A binder for nuclear transport factor 2 from Penicillium faces a surface of mixed chemistry. At the site considered here, aromatic and aliphatic side chains lie among acidic, basic and neutral polar groups, largely on helices. The problem is to cover the nonpolar parts without stripping water from their polar neighbours and leaving them unpaired.

The target sequence is: MPGPDQSGPIAQEFLKFYYESLEGDRQNLAPLYRPESKLTYEGETLEGEELLKKIAGMPQVKRELVSVMSQSYENETAIMIMMHGHLLADDTHRMNFIHVFNLRRDAGGNYFVNNEMFQLVYNA

The starting design is a 69-residue minibinder: MTEKKRKPMSIEKKRIRFLIQQLKAQGMKPLTPEQEKQLIEIGEETFAKTKSPKEVDRKIKELFAKFQY

Predicted complex (target, then binder):
């Protein structure tokens, strides 16, 4: 049985769509964003056109999901997703990353990305 | 290198599953496995015919509503 909320299936299918689009045709991601959406990428917070440019410019590499946690908020109208993944530069190099999403439900019942955070995790 | 799964339909199949999970979480009645399969099929068929994600959403939401009464 999942934890105390039912956000898990939504989070899993969102991530499958998100990363398939990111590895393939990133235009499919644009409808997930609103003018109020914010992305913090390695400490820089972006929105609007600059957010979309950053997503379009991310490296074209294989990514794999390692683990996912999710939790519903605000009377089940918002979902926080935290995932850990690997970014595969080649067969011998992989980098860890943390990717966080806050999905919120609009008036039509559609979830969109309100907040997003991305951080590479470097060995130190 | 190039993956066949990255074709427009491959991405749309995943978008359809994401939409269906959103609807299931908001519905009053659980879907049967057959009903879920029918939603996937109408979405894929609609995209093949129209290439329109908006039309896919409309068709899926219409059929979902029928399953909810």
């Amino acid at each position: 049985m999942p934890g105390p909320d039912q956000s898990g299936p939504i989070a899993q299918e969102f991530l499958k769509f998100y990363y398939e689009s990111l590895e393939g045709d990133r235009q499919n991601l644009a409808p997930l964003y609103r003018p109020e959406s914010k992305l913090t990428y390695e400490g820089e917070t972006l929105e609007g056109e600059e957010l979309l440019k950053k997503i379009a410019g991310m490296p074209q590499v294989k990514r794999e999901l390692v683990s996912v946690m999710s939790q519903s908020y605000e009377n089940e109208t918002a979902i926080m997703i935290m995932m850990h993944g690997h970014l595969l530069a080649d067969d011998t190099h992989r980098m860890n990353f943390i990717h966080v999403f806050n999905l919120r439900r609009d008036a039509g019942g559609n979830y969109f990305v309100n907040n997003e955070m991305f951080q590479l995790v470097y060995n130190a | 290198m190039t993956e066949k799964k990255r074709k427009p339909m491959s991405i749309e199949k995943k978008r359809i599953r994401f939409l269906i999970q959103q609807l299931k979480a908001q519905g009053m009645k659980p879907l049967t496995p057959e009903q879920e399969k029918q939603l996937i099929e109408i979405g894929e068929e609609t995209f093949a015919k129209t290439k329109s994600p908006k039309e896919v959403d409309r068709k899926i939401k219409e059929l979902f509503a029928k399953f909810q009464y």

All structures and binding effects described here come from a predictive model, and none from an experiment. Each step alters the reference, meaning the best design so far, which at first is the starting design.

## Step 1: Lysine at position 10

Serine 10, in the binder's first helix, hydrogen-bonds to target Glu20. The substitution is serine 10 to lysine. The variant comes out far behind in the prediction and is set aside. Lys10 lies against Glu20 and forms a salt bridge with it, an apparently favourable pairing that does not explain the loss.

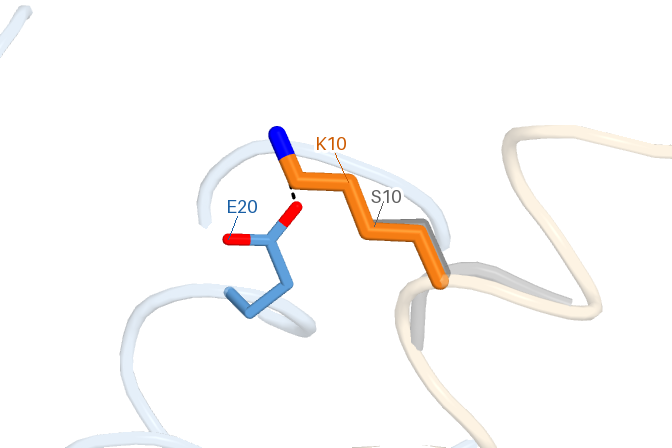
Serine 10 to lysine, with the old side chain in gray, the new one in orange and target Glu20 in blue. Dashes in these pictures mark polar contacts in a single prediction; some don't hold up in repeat predictions, and the text doesn't count them.

## Step 2: Threonine at position 14

One helical turn along, Lys14 stretches across target Lys16, Phe17 and Glu20. On changing lysine 14 to threonine, the modelled interaction gets much weaker, so lysine stays. Thr14 keeps the same neighbours and adds a hydrogen bond to Glu20. Its short, branched side chain may cover them less well, and is generally less suited to a helix.

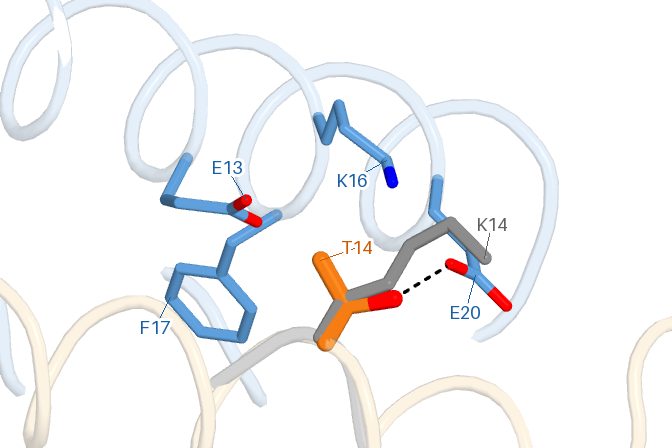
Lysine 14 to threonine, beside target Glu13, Lys16, Phe17 and Glu20.

## Step 3: Alanine at position 5

Lysine 5 to alanine trims a residue early in the first helix that has no lasting contact with the target. The substitution is predicted to be harmless but brings no gain, and the reference stands. Ala5 has no steady partner either, which probably explains the indifference.

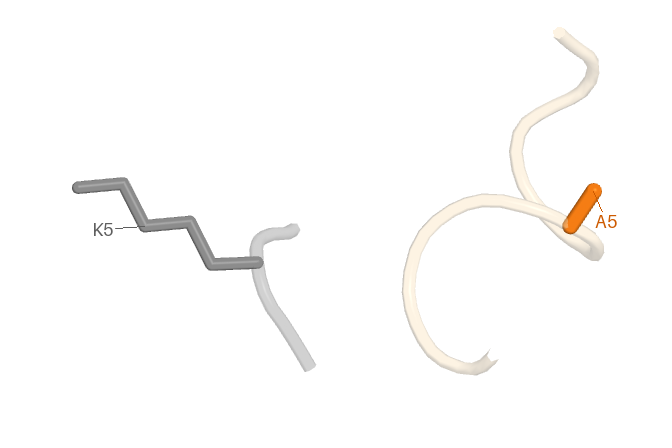
Lysine 5 to alanine, with the old binder laid onto the new pose and no target residue near enough to draw.

## Step 4: Positions 3, 6 and 17

Three first-helix substitutions come together: glutamate 3 to arginine, arginine 6 to tyrosine and arginine 17 to leucine. Glu3 has no regular partner, Arg6 forms a salt bridge with target Glu23 and touches Gly24, and Arg17 rests on target Glu13. Predicted affinity is far lower, and the set is dropped. The model cannot place this binder reliably. Removing arginines near acidic groups may contribute, but no single substitution can be blamed.

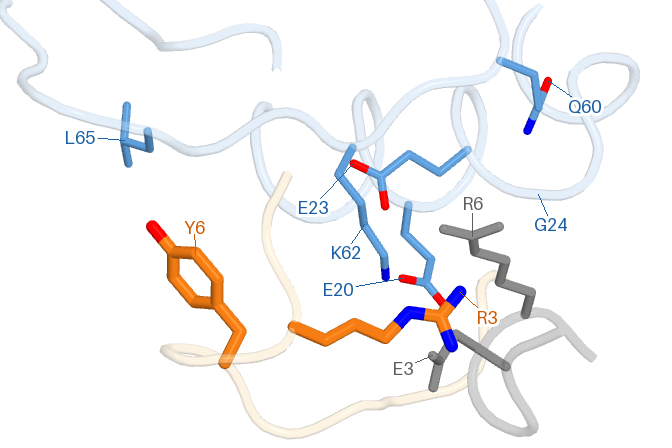
Arginine 6 to tyrosine and glutamate 3 to arginine, laid onto the earlier pose near target residues including Glu20, Glu23 and Gly24.

## Step 5: Arginine at position 10

Serine 10 to arginine again replaces the hydroxyl that bonds to target Glu20. This variant is greatly inferior by the score, and serine remains. Arg10 makes a salt bridge to Glu20, as lysine does. In this reference, the ion pair seems not to repay some cost that the contacts leave hidden.

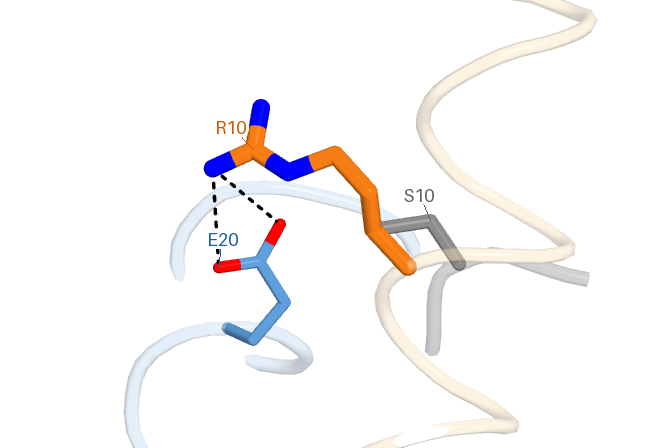
Serine 10 to arginine, next to target Glu20.

## Step 6: Lysine at position 11

Ile11 of the first helix nestles among target Phe17, Glu20, Ser21, Asp25 and Asn28. Isoleucine 11 to lysine is predicted to be very harmful and is not kept. No dependable bound arrangement emerges. Despite the nearby acids, enclosing a charge here probably costs too much in lost hydration and nonpolar packing.

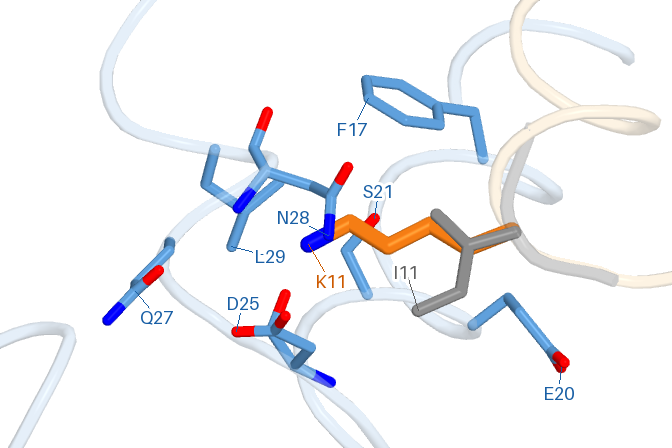
Isoleucine 11 to lysine, laid onto the earlier pose among target residues including Phe17, Glu20, Ser21, Asp25 and Asn28.

## Step 7: Glutamine at position 8

Proline 8 to glutamine alters a first-helix residue with no persistent target contact. The variant comes out ahead in the prediction and becomes the reference. Gln8 makes no steady contact in this model either, so the benefit may be internal: glutamine supplies the backbone amide hydrogen that proline lacks, which could stabilize the helix.

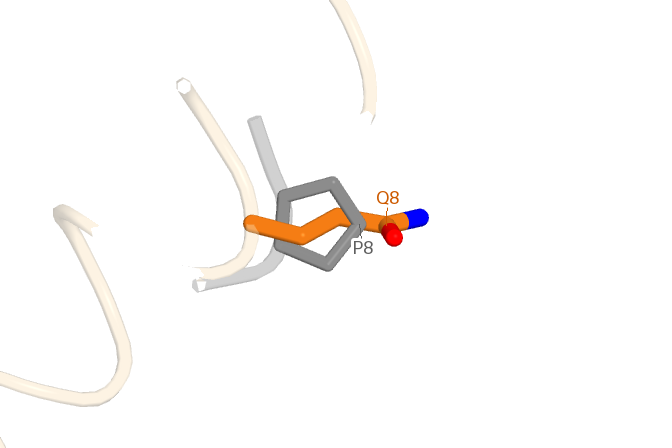
Proline 8 to glutamine, with no target residue close enough to draw.

## Step 8: Valine at position 18

The ring of Phe18, further along the first helix, lies against target Ile10, Glu13 and Phe14. With phenylalanine 18 to valine, predicted affinity is much lower, and the ring is retained. The variant's placement on the target is uncertain. Valine is probably too short to fill this largely nonpolar patch.

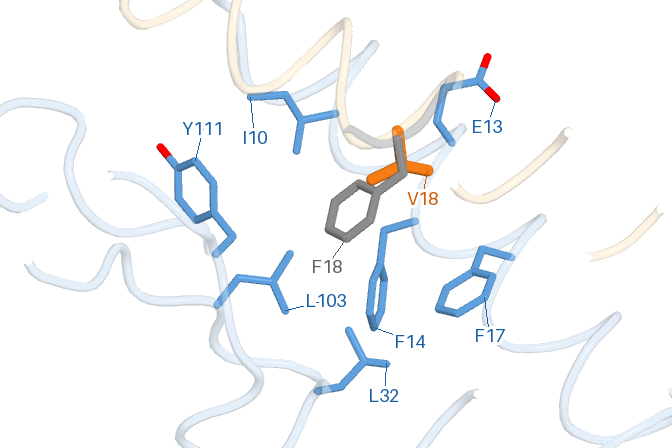
Phenylalanine 18 to valine, laid onto the earlier pose near target residues including Ile10, Glu13 and Phe14.

## Step 9: Alanine at position 21

Glutamine 21 to alanine shortens a first-helix side chain that touches target Pro9, Ile10 and Glu13. The modelled interaction gets stronger, and the substitution is carried forward. Ala21 still meets Ile10 and Glu13, while binder Ala25 regains a contact with target Ile10 seen in the starting design. A small, helix-favouring residue may let the surfaces settle together.

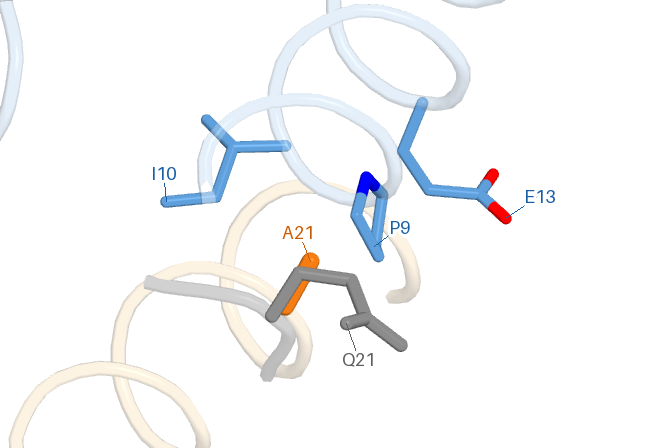
Glutamine 21 to alanine, facing target Pro9, Ile10 and Glu13.

## Step 10: Positions 5, 10 and 69

This step combines lysine 5 to glutamate, serine 10 to lysine and, at the binder's tail, tyrosine 69 to glutamine. Of the old residues only Ser10 steadily engages the target, through Glu20. The combination is superior by the score, and all three enter the reference.

Lys10 forms a salt bridge with Glu20, while Glu5 and Gln69 have no steady partners. Binder Gln8 now touches target Asp25 and hydrogen-bonds to Asn28. Since the same lysine fares badly in step 1, its effect appears to depend on the surrounding sequence, and credit cannot be divided among the three.

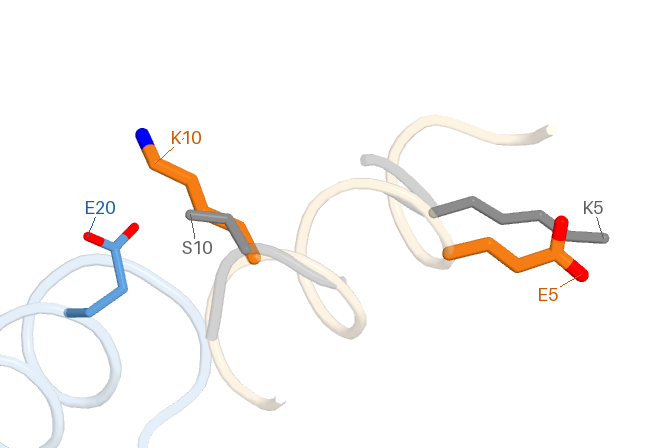
Serine 10 to lysine and lysine 5 to glutamate, with target Glu20.

## Step 11: Leucine at position 11

Ile11 now touches target Gly24 as well as Phe17, Glu20, Ser21, Asp25 and Asn28. Isoleucine 11 to leucine moves only a branch point. The variant falls far behind in the prediction and is discarded. Leu11 misses Gly24 and Asp25, and binder Lys7 and Gln8 lose their respective contacts with those two residues. Shape, beyond hydrophobicity, seems to matter here.

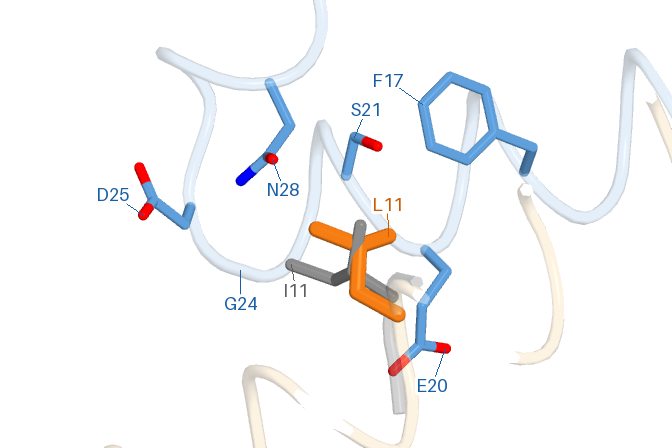
Isoleucine 11 to leucine, among target Phe17, Glu20, Ser21, Gly24, Asp25 and Asn28.

## Step 12: Arginine at position 61

From the binder's third helix, Lys61 hydrogen-bonds to target Asn110. Lysine 61 to arginine leaves predicted affinity about level, and the reference keeps lysine. Arg61 makes the same bond, suggesting that either long donor serves.

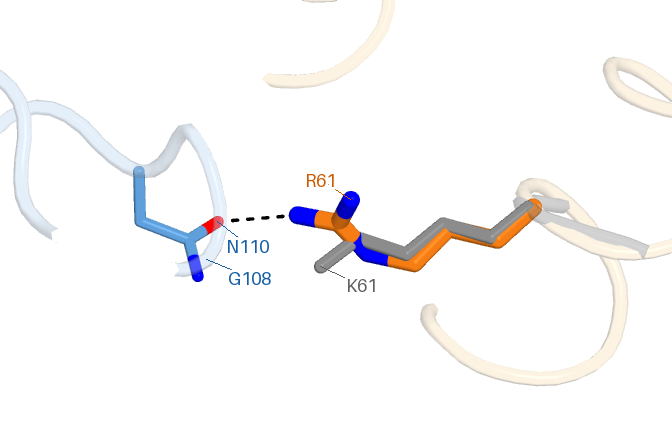
Lysine 61 to arginine, near target Gly108 and Asn110.

## Step 13: Position 10 revisited

Lysine 10 to arginine exchanges the cation that lies against target Glu20 and pairs with it. The modelled interaction is essentially unchanged, so Lys10 stays. Arginine preserves the salt bridge, and the two residues appear to behave alike, as they do in the starting design.

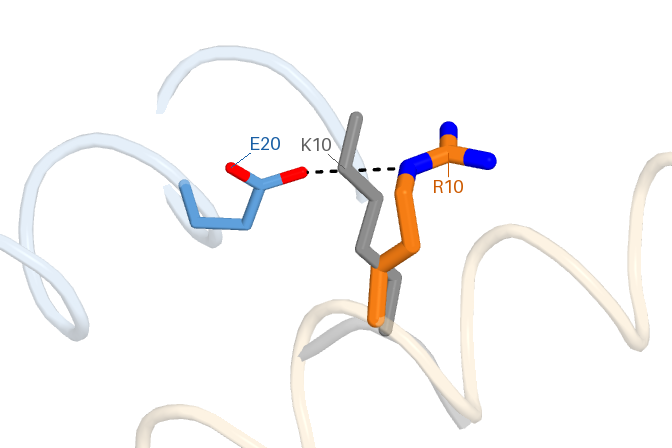
Lysine 10 to arginine, beside target Glu20.

## Step 14: Positions 14, 15 and 26

The first helix receives lysine 14 to alanine, arginine 15 to alanine and glutamine 26 to arginine. Lys14 spans target Lys16, Phe17 and Glu20, now with a salt bridge to the last, and Arg15 touches target Phe17. Gln26 rests on target Arg105 and Gly109, bonding to the glycine's backbone. Together they are predicted to be harmful, and none is kept.

Both alanines touch Phe17, but the salt bridge and backbone bond disappear, and Arg26 brings positive charge close to Arg105. Binder Lys7 and Gln8 also release target Gly24 and Asp25. Any of these changes could contribute.

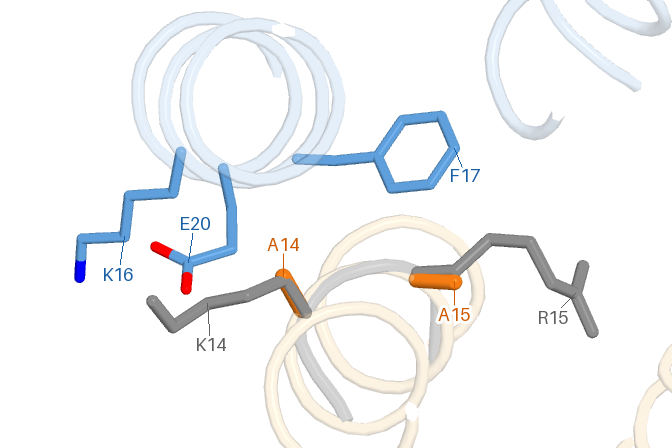
Lysine 14 to alanine and arginine 15 to alanine, with target Lys16, Phe17 and Glu20.

## Step 15: Phenylalanine at position 11

Isoleucine 11 to phenylalanine puts a ring where isoleucine fits between target Phe17 and the stretch from Glu20 to Asn28. The result is far inferior by the score, leaving the reference intact. Phe11 retains Phe17, Glu20 and Asn28 but loses Ser21, Gly24 and Asp25. Binder Phe18 gains contact with target Phe17, while Lys7 and Gln8 part from target Gly24 and Asp25. The added bulk may shift the helix.

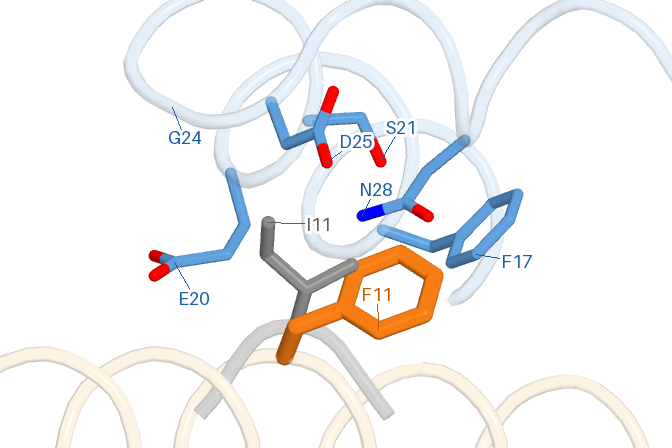
Isoleucine 11 to phenylalanine, among target Phe17, Glu20, Ser21, Gly24, Asp25 and Asn28.

## Step 16: Serine at position 11

Isoleucine 11 to serine offers a small polar group to the same hollow beside target Phe17. Predicted affinity is lower, and isoleucine stays. Ser11 hydrogen-bonds to target Ser21 and Asn28, but most of the packing vanishes, as does the bond from binder Gln8 to Asn28. The penalty is milder than for lysine, leucine or phenylalanine, perhaps because serine fits without crowding and its bonds partly compensate.

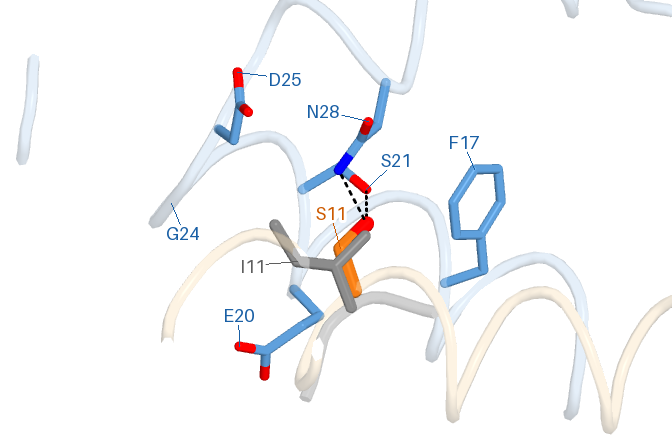
Isoleucine 11 to serine, with target Phe17, Glu20, Ser21, Gly24, Asp25 and Asn28.

## Step 17: Leucine at position 18

Phenylalanine 18 to leucine replaces the ring covering target Ile10, Glu13 and Phe14. The modelled interaction gets weaker, and the variant is set aside. Leu18 reaches Glu13 and Phe14 but not Ile10, and binder Lys61 loses its bond to target Asn110. The loss is smaller than with valine, consistent with a patch that rewards nonpolar reach.

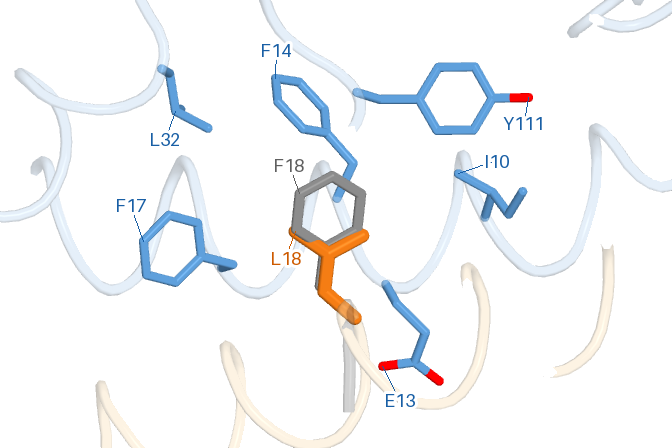
Phenylalanine 18 to leucine, near target Ile10, Glu13, Phe14, Phe17, Leu32 and Tyr111.

## Step 18: Positions 22, 26 and 61

Glutamine 22 to leucine and glutamine 26 to methionine, in the first helix, accompany lysine 61 to valine in the third. The old residues hydrogen-bond, respectively, to the target's Tyr111 backbone, Gly109 backbone and Asn110. The variant comes out far behind in the prediction and is not adopted. The model finds no trustworthy complex. Losing these bonds together is a plausible cause, although their separate contributions are unknown.

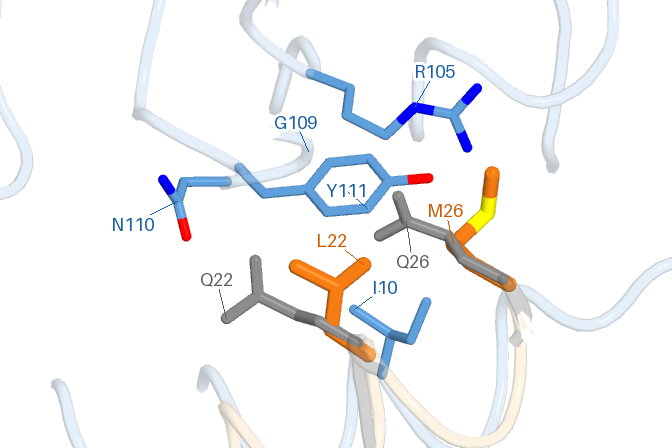
Glutamine 26 to methionine and glutamine 22 to leucine, laid onto the earlier pose beside target Ile10, Arg105, Gly109, Asn110 and Tyr111.

## What the predictions favour

The best design in the series is the reference from step 10: MTEKERKQMKIEKKRIRFLIAQLKAQGMKPLTPEQEKQLIEIGEETFAKTKSPKEVDRKIKELFAKFQQ

It carries lysine 5 to glutamate, proline 8 to glutamine, serine 10 to lysine, glutamine 21 to alanine and tyrosine 69 to glutamine. Its interface is modelled with confidence, and it stands far ahead of the start in the prediction.

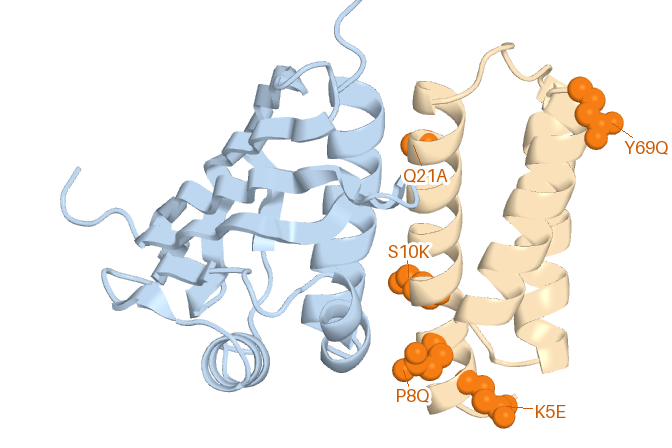
The final complex, with the target pale blue, the binder pale orange and side chains that differ from the start as orange spheres.

The predictions favour a binder helix with two closely fitted nonpolar anchors: isoleucine at position 11, beside target Phe17, and phenylalanine at 18, over target Ile10 and Phe14. They prefer a small alanine to glutamine at binder position 21, and glutamine to proline at 8.

Polar side chains surround these anchors. Lysine at binder position 14 reaches target Glu20, as does lysine or arginine at 10, although both are strongly disfavoured at 10 in the starting sequence. Glutamines at 22 and 26 and a long donor at 61 bond to the target from Gly109 to Tyr111, with evidence for their importance coming only from combined substitutions.

The modelled results argue against charge, extra bulk, altered branching or truncation at position 11, smaller side chains at 18, threonine at 14, and making the hydrogen-bonding positions 22, 26 and 61 nonpolar together. They also show that a new salt bridge or hydrogen bond does not by itself ensure higher predicted affinity.